Designing a minibinder against a Rhizobium/Agrobacterium DUF982 protein

The target is a DUF982 domain-containing protein from the Rhizobium/Agrobacterium group, and the sequence here may be just one domain of it. The site is mostly helical, with hydrophobic side chains interspersed among charged and polar ones.

Target sequence: MKTILFPADRRLAEVKRCSALLQALHGEEANRFWRSEMIHFVAAMRIAGAEDEDIRAQAGLFLKAVQIELEIAAGRETSVGG

The starting minibinder has 93 residues and meets the site with helix 1, helix 2 and the loop between them.

Starting design: NEAEKIIEEILEIQEEIFQKLIDRFIEYDDDEDTTSEVGRNIVKLFKASVEFIRDLNKAIAKGDDEEILKVLKKYKKKLEELLKEIEEEEEEQ

In silico complex, binder last:
């Protein structure tokens, strides 16, 4: 099974989950969570037969997507009842 | 104009940071110390990004163009510092 080479809708769910957890986790828990997520991400792609170039590209897109979700959440905090 | 150029520079530095962290993770995915450092640096980048967006939105809401440029420059400098820290950690191990 190819893990994350398909359309972004599956990845979007993971991006939102990671964003929510990072907002709740602090310090070493956040660091450990991200290490674990990256380990699982890379391992799944290697099992699917992806080459390092493909893994690098998909990991980059994933991290950027999580960054954007965190920024959106931060922008929502500054909005008062909209 | 000036703000747009700084934003482009920010995006380039962020891309370089992501590439370095991902490359190290892929290269050393069995090494607990290296993968732990990557996780920590990813979280550092995300926290800096959240602080940046909060500061930026505040400056935009006030219509303070000078403050907007200051926020952009501050974030760019923070990204440059993070990149240096990543390079130093490579040398430690």
């Amino acid at each position: 099974m190819k893990t994350i080479l398909f359309p972004a809708d599956r990845r979007l769910a993971e991006v939102k989950r990671c964003s929510a957890l990072l907002q709740a986790l602090h310090g070493e828990e956040a660091n450990r969570f991200w290490r674990s997520e990256m380990i699982h991400f890379v391992a799944a792609m290697r099992i699917a037969g992806a080459e390092d170039e493909d893994i690098r590209a998909q990991a980059g897109l994933f991290l950027k997507a999580v960054q954007i979700e965190l920024e959106i959440a931060a922008g929502r905090e500054t909005s008062v009842g909209g | 104009n000036e703000a747009e150029k700084i934003i482009e520079e920010i995006l380039e530095i962020q891309e370089e940071i992501f590439q370095k962290l991902i490359d190290r993770f892929i290269e050393y995915d069995d090494d607990e110390d290296t993968t732990s450092e990557v996780g920590r640096n990813i979280v550092k980048l995300f926290k800096a990004s959240v602080e940046f967006i909060r500061d930026l939105n505040k400056a935009i809401a006030k219509g303070d163009d000078e403050e907007i440029l200051k926020v952009l420059k501050k974030y760019k400098k923070k990204l440059e510092e993070l990149l240096k820290e990543i390079e130093e950690e490579e040398e430690e191990q």

All structures and binding effects here come from computation, not experiment. Each round modifies the baseline, meaning the best design so far. Residues are the binder's unless marked as the target's.

Round 1. D29Y replaces a loop aspartate salt-bridged to target R46, and V50L a helix 2 valine touching target L70. The predicted call is no real change in binding. Y29 lies against target I39 and V42 and hydrogen-bonds to the backbone of the former, while L50 meets target Q23. The new contacts may simply offset those lost.

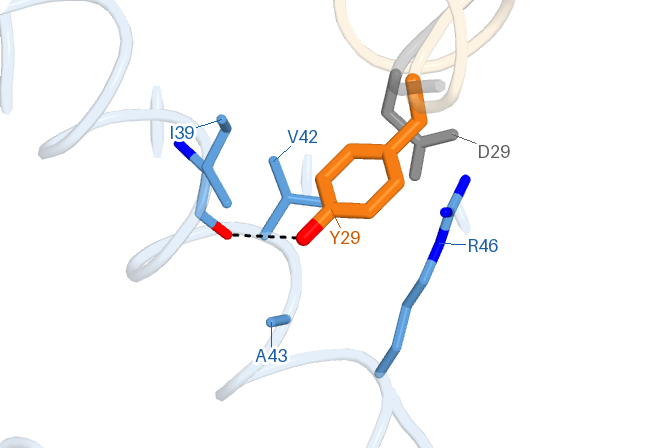
D29Y near target I39, V42 and R46, with the old side chain gray, the new one orange and target residues blue. Here and below, any dashes link polar atoms that lie close in one sampled model; the discussion ignores those that don't recur across predictions.

Round 2. Q14Y changes a helix 1 hydrogen-bond partner of target Q67. F46P removes a helix 2 ring nestled among target L22, W34, V66, Q67 and L70. This binder is predicted to be far weaker than the baseline, with no reliable placement on the target. Proline is the likelier culprit, since it disrupts helices and cannot fill the ring's space.

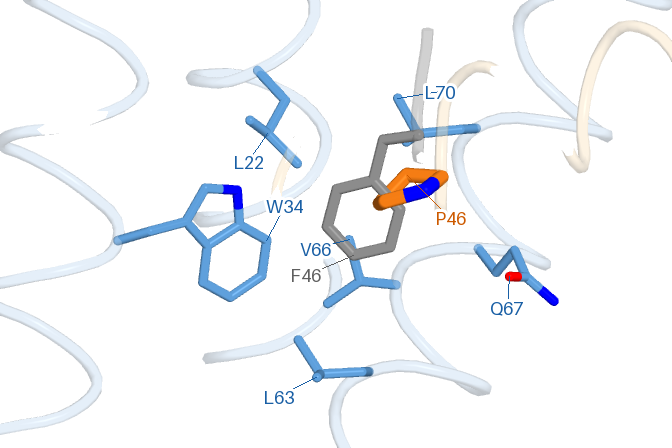
F46P with target L22, W34, V66 and L70.

Round 3. I22Y and F25W enlarge helix 1 residues that touch target R56, A59 and L63, and target M38, I39 and V42, respectively. D29K reverses the charge facing target R46. In the model, binding falls sharply and no dependable arrangement emerges. Crowding, charge repulsion or both could be responsible.

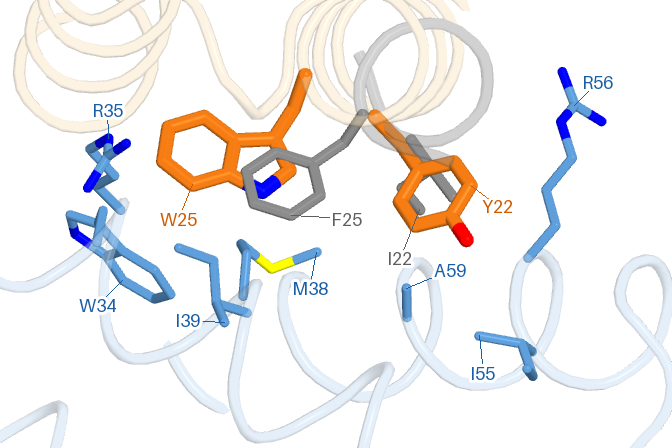
I22Y and F25W near target M38, I39, R56 and A59.

Round 4. On helix 2, T35S trims a residue hydrogen-bonded to target R35, and I42L reshapes one resting on target W34, M38 and L63. The prediction is reduced binding. S35 keeps its contacts, but L42 loses target W34, so isoleucine's shape may fit this hydrophobic patch better.

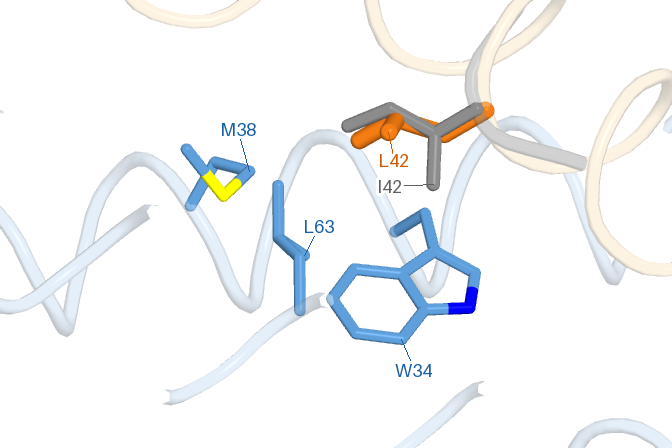
I42L with target W34, M38 and L63.

Round 5. E15N removes a helix 1 salt bridge to target K64, R40F replaces a helix 2 contact with target N31, and F46I changes the ring beside target W34 and L70. The variant comes out far weaker in prediction, without a trustworthy bound structure. Isoleucine may lack the reach needed at 46, though the other substitutions could contribute.

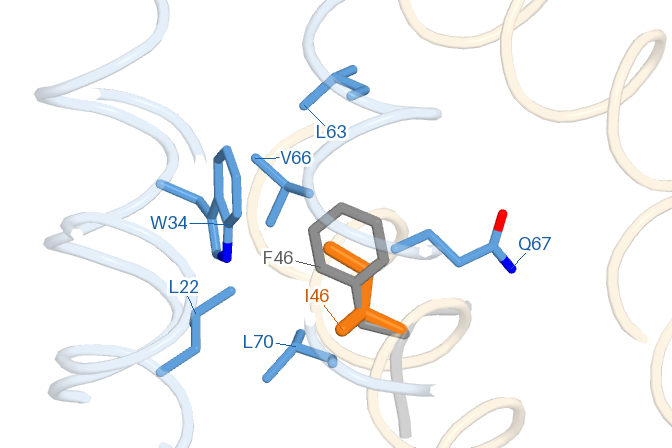
F46I among target L22, W34, V66 and L70.

Round 6. E15Q neutralizes the partner of target K64, while F18Y adds a hydroxyl to a helix 1 ring lying against target L63, K64 and Q67. Modelled binding is about the same. Q15 hydrogen-bonds to target K64, and Y18 to target Q67 while still covering the other two. This partly polar area seems to accept either chemistry.

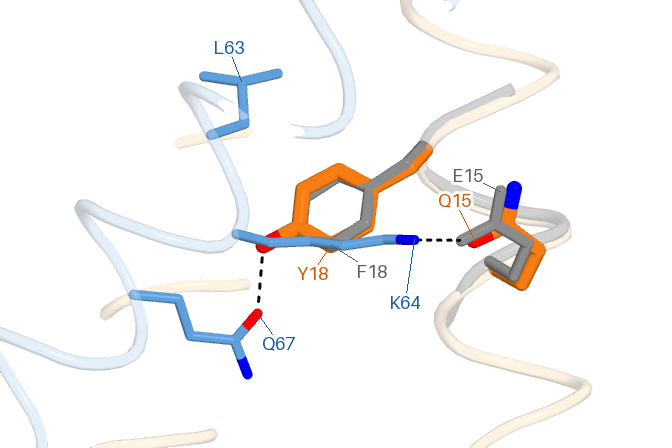
F18Y and E15Q beside target L63, K64 and Q67.

Round 7. I26E puts a charge on helix 1 where isoleucine touches target D52, I55 and R56 and makes a backbone hydrogen bond to target R46. E32W enlarges a helix 2 residue that only grazes target R35. The predicted call is a large loss, with no settled binding mode. Glutamate probably suits neither the hydrophobic target I55 nor the acidic target D52, although W32 may share the blame.

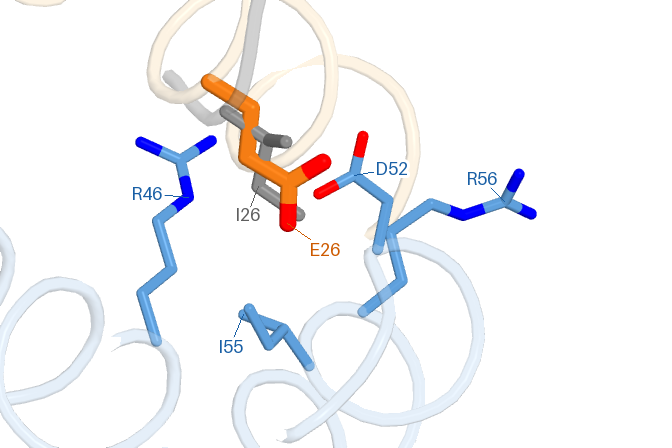
I26E with target R46, D52, I55 and R56.

Round 8. I22L alters the contact with target R56, A59 and L63, and F46M replaces the ring in the hollow around target W34. This binder is predicted to match the baseline. Binder L22 retains target A59 and L63. M46 lets go of target L22 and W34 but lies along target L63, V66, Q67 and L70, suggesting that a long, flexible hydrophobe can stand in for the ring.

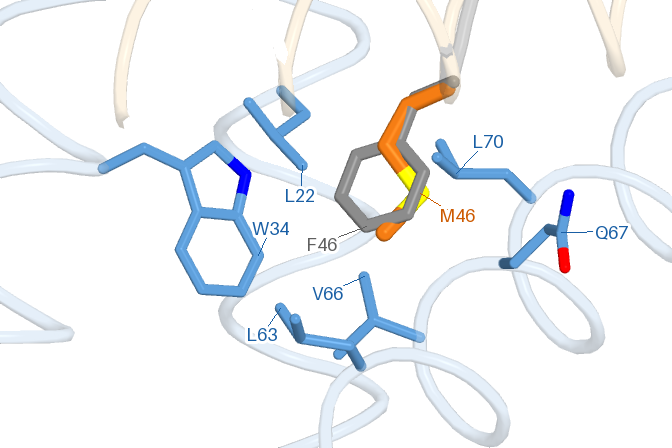
F46M among target W34, L63, V66 and L70.

Round 9. I26Y puts a ring where isoleucine meets target D52, I55 and R56, and V50I enlarges the residue on target L70. The model expects poorer binding. I50 keeps its partner. Y26 adds target V42 and a hydrogen bond to target D52, but the backbone bond to target R46 goes, as does the bond from Q14 to target Q67. The ring may shift how helix 1 sits.

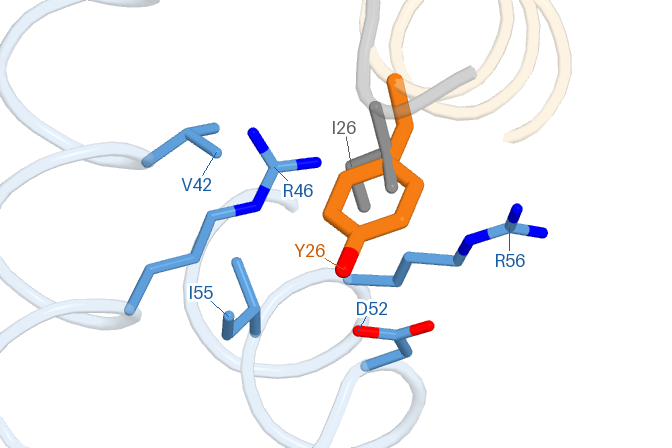
I26Y with target V42, R46, D52 and I55.

Round 10. I22T shrinks the side chain on target R56, A59 and L63, I26M replaces the one on target I55, and D29Y removes the salt bridge to target R46. The prediction is essentially unchanged binding. T22 keeps only target A59, M26 spans target V42, D52, I55 and R56, and Y29 repeats its round 1 contacts. Methionine also loses the backbone bond to target R46, so that loss alone seems unlikely to explain round 9.

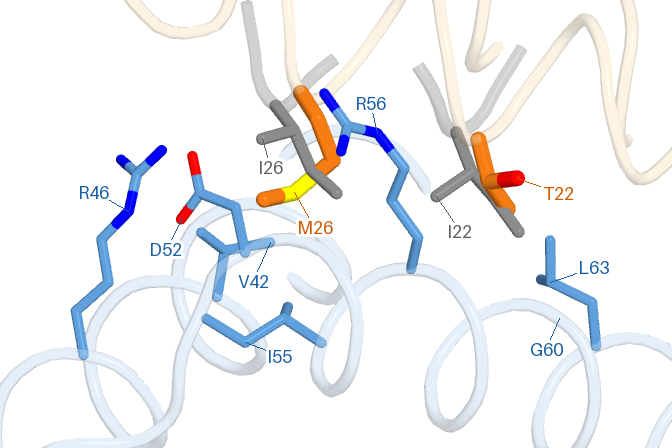
I26M and I22T near target V42, I55, R56 and L63.

Round 11. F25L shrinks the contact with target M38, I39 and V42. S49G removes a helix 2 side chain hydrogen-bonded to target Q67 and E71. The variant is comparable to the baseline in prediction. Binder L25 touches just target M38, G49 hardly reaches target E71, and T35 picks up target I39. Neither the ring nor the serine's bonds appear essential.

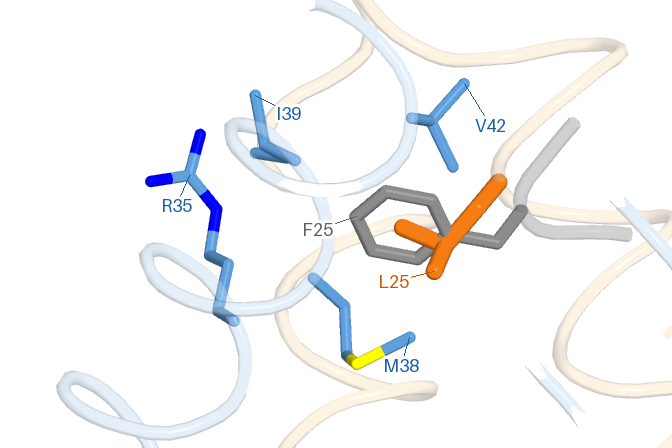
F25L beside target M38, I39 and V42.

Round 12. T35W replaces the small hydrogen-bond partner of target R35, and F46I again swaps the ring by target W34 and L70. Computed binding is much worse, and the binder finds no convincing position. Both variants carrying I46 fare this way, which casts suspicion on it, but tryptophan could also be too bulky at 35.

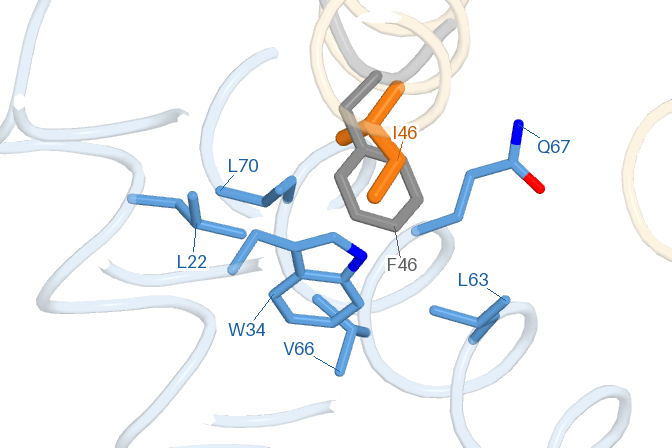
F46I with target W34, L63, V66 and L70.

Round 13. E15K reverses the charge paired with target K64, D29E lengthens the partner of target R46, and I53L changes a helix 2 contact with target E71. The predicted call is weaker binding. E29 and L53 keep their partners, but K15 makes no lasting contact, and the hydrogen bonds from Q14 and the I26 backbone disappear. Repulsion between K15 and target K64 is a plausible cause.

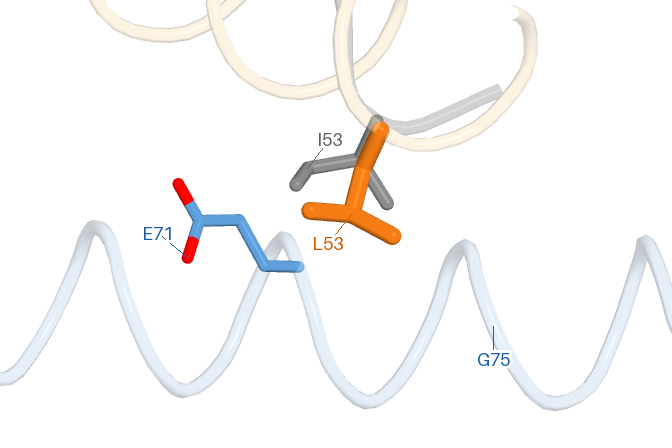
I53L near target E71 and G75.

Round 14. Q14T shortens the hydrogen-bond partner of target Q67. T35D and S36Q change residues that, respectively, hydrogen-bond to and brush target R35. This binder is predicted to be weaker than the baseline. T14 scarcely reaches its partner, Q36 stays peripheral, and D35 touches target R35 without a hydrogen bond or salt bridge. The lost bonds may explain the drop, and the added negative charge brings no evident compensation.

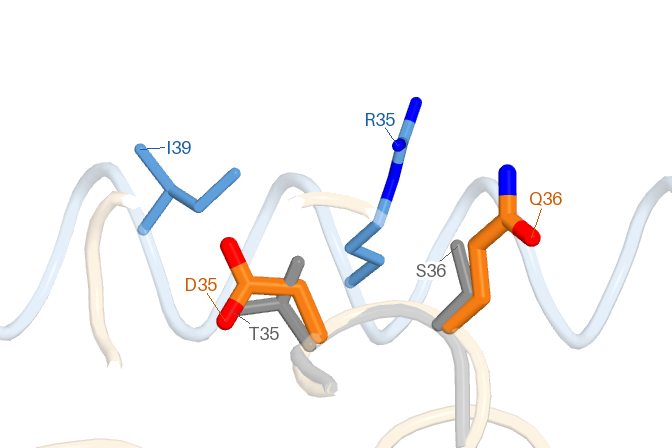
T35D and S36Q beside target R35 and I39.

Round 15. I22R introduces a charge against target R56, A59 and L63, I42L alters the contact with target W34, and R54V removes a helix 2 salt bridge to target E77. The model expects far worse binding and gives no credible complex. A long cation next to target R56 seems a poor fit, but all three substitutions are suspects.

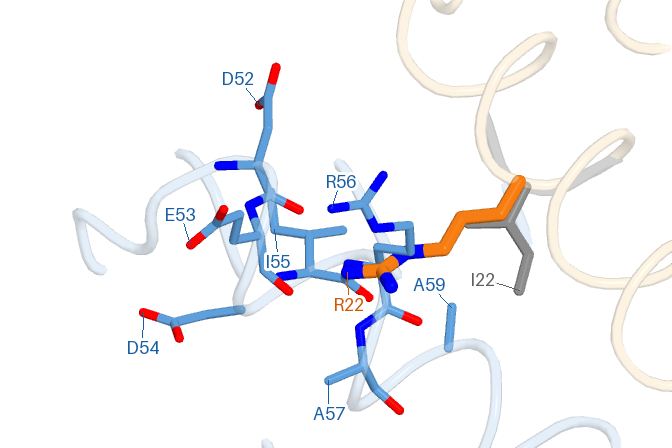
I22R, overlaid on the baseline's pose, near target I55, R56 and A59.

Round 16. I26Y again replaces the isoleucine on target D52, I55 and R56, now with E32M at the fringe of target R35. The prediction is reduced binding. M32 settles against target R35 and Y26 repeats its round 9 contacts, while S49 loses its bond to target Q67. A second decline with a different companion points toward tyrosine being awkward at 26.

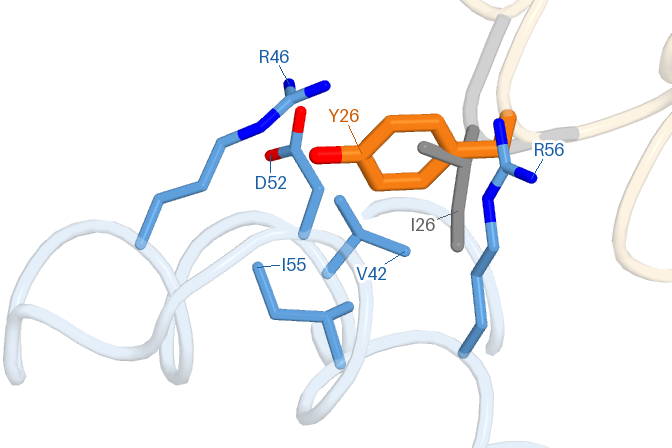
I26Y among target V42, D52, I55 and R56.

Round 17. F18R replaces the ring on target L63, K64 and Q67, and K47R changes a helix 2 lysine that only skims target G27. This binder is predicted to be stronger and becomes the baseline. R18 still lies along target L63 and K64 and hydrogen-bonds to target Q67. R47 touches target L22 and hydrogen-bonds to the backbone of target L22 and L25. These bonds may outweigh both the like charge beside target K64 and the loss of E15's salt bridge, though neither arginine can be credited alone.

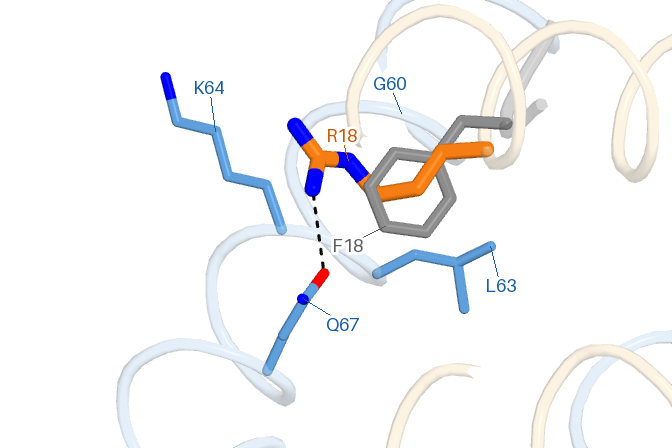
F18R with target L63, K64 and Q67.

Round 18. R18W replaces the new arginine by target L63, K64 and Q67, and S36D adds a charge at the edge of target R35. Modelled binding is worse, so the round 17 baseline stays. W18 keeps the same partners and E15's salt bridge returns, but L45 loses touch with target Q67, and S49 stops nestling against target E71. D36 sits near target E28, so repulsion there may contribute.

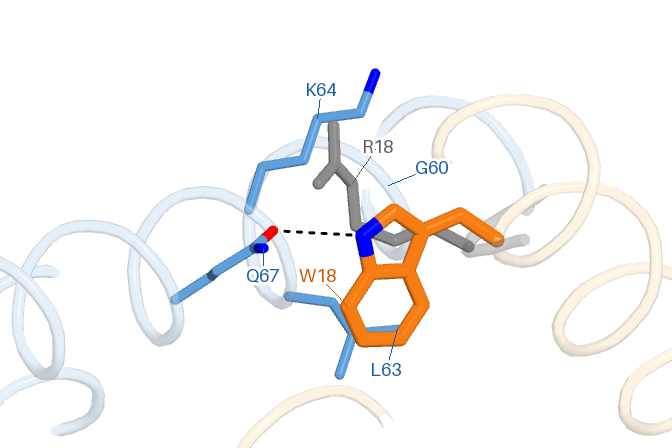
R18W beside target L63, K64 and Q67.

Round 19. F25L shrinks the ring on target M38, I39 and V42, and S36T changes a residue marginally touching target R35. G39A adds a methyl on helix 2, where glycine hardly meets target N31, W34 and R35. The predicted call is a large gain, and all three are carried forward. A39 fits against target W34 and R35, binder L25 holds target M38 and V42, T35 gains target I39, and T36 stays peripheral. Alanine plausibly fills a gap and steadies the helix. F25L was part of a neutral pair in round 11, which makes G39A an appealing explanation, but it is not tested alone.

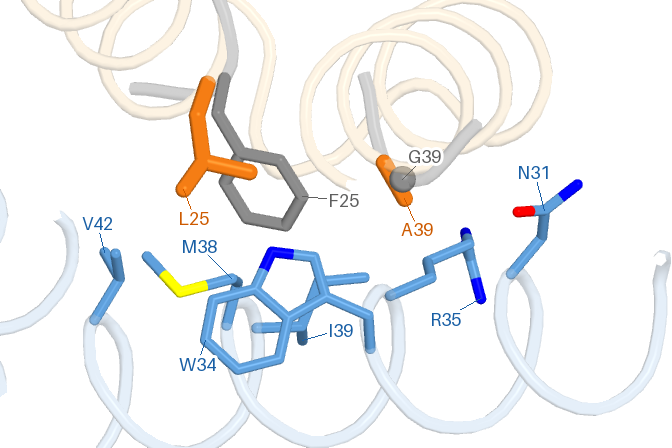
F25L and G39A near target W34, R35, M38 and V42.

The best design overall is the round 19 binder, carrying F18R, F25L, S36T, G39A and K47R. It is predicted to bind far better than the start, with a confidently modelled interface.

Final design: NEAEKIIEEILEIQEEIRQKLIDRLIEYDDDEDTTTEVARNIVKLFRASVEFIRDLNKAIAKGDDEEILKVLKKYKKKLEELLKEIEEEEEEQ

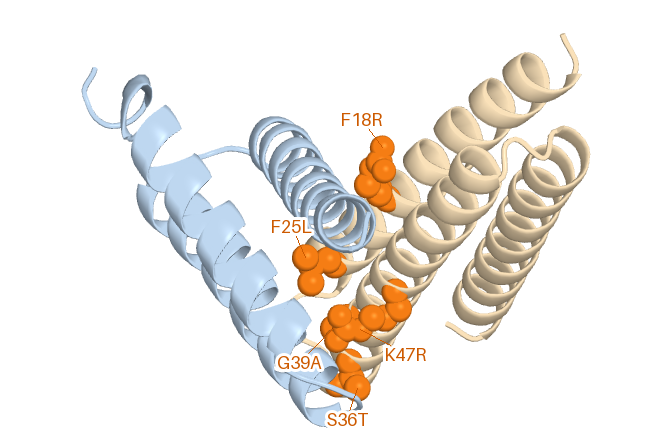
The final complex, with the target pale blue, the binder pale orange and side chains that differ from the start as orange spheres.

So what does this target want? Since substitutions come in groups, the lessons for individual positions are inferences. The predictions favor a hydrophobic center on helix 2: phenylalanine or methionine at 46 against target L63, V66 and L70, with I42, V43 and a small A39 around target W34. On helix 1 they favor modest, uncharged side chains, namely isoleucine or leucine at 22 (threonine seems tolerated), leucine at 25, and isoleucine or methionine at 26.

Around that center, the favored design has polar partners: R18 and Q14 for target Q67, R47 for the backbone of target L22 and L25, T35 for target R35, and R54 for target E77. The loop takes aspartate at 29 for target R46, or tyrosine lying against target I39 and V42.

The predictions argue against proline or isoleucine at 46, leucine at 42, tyrosine or arginine at 22, and tyrosine or glutamate at 26. Be wary also of lysine at 15 or 29 and aspartate at 36, which face like charges on the target, although R18 suggests that such proximity can be tolerated when the side chain also packs and hydrogen-bonds.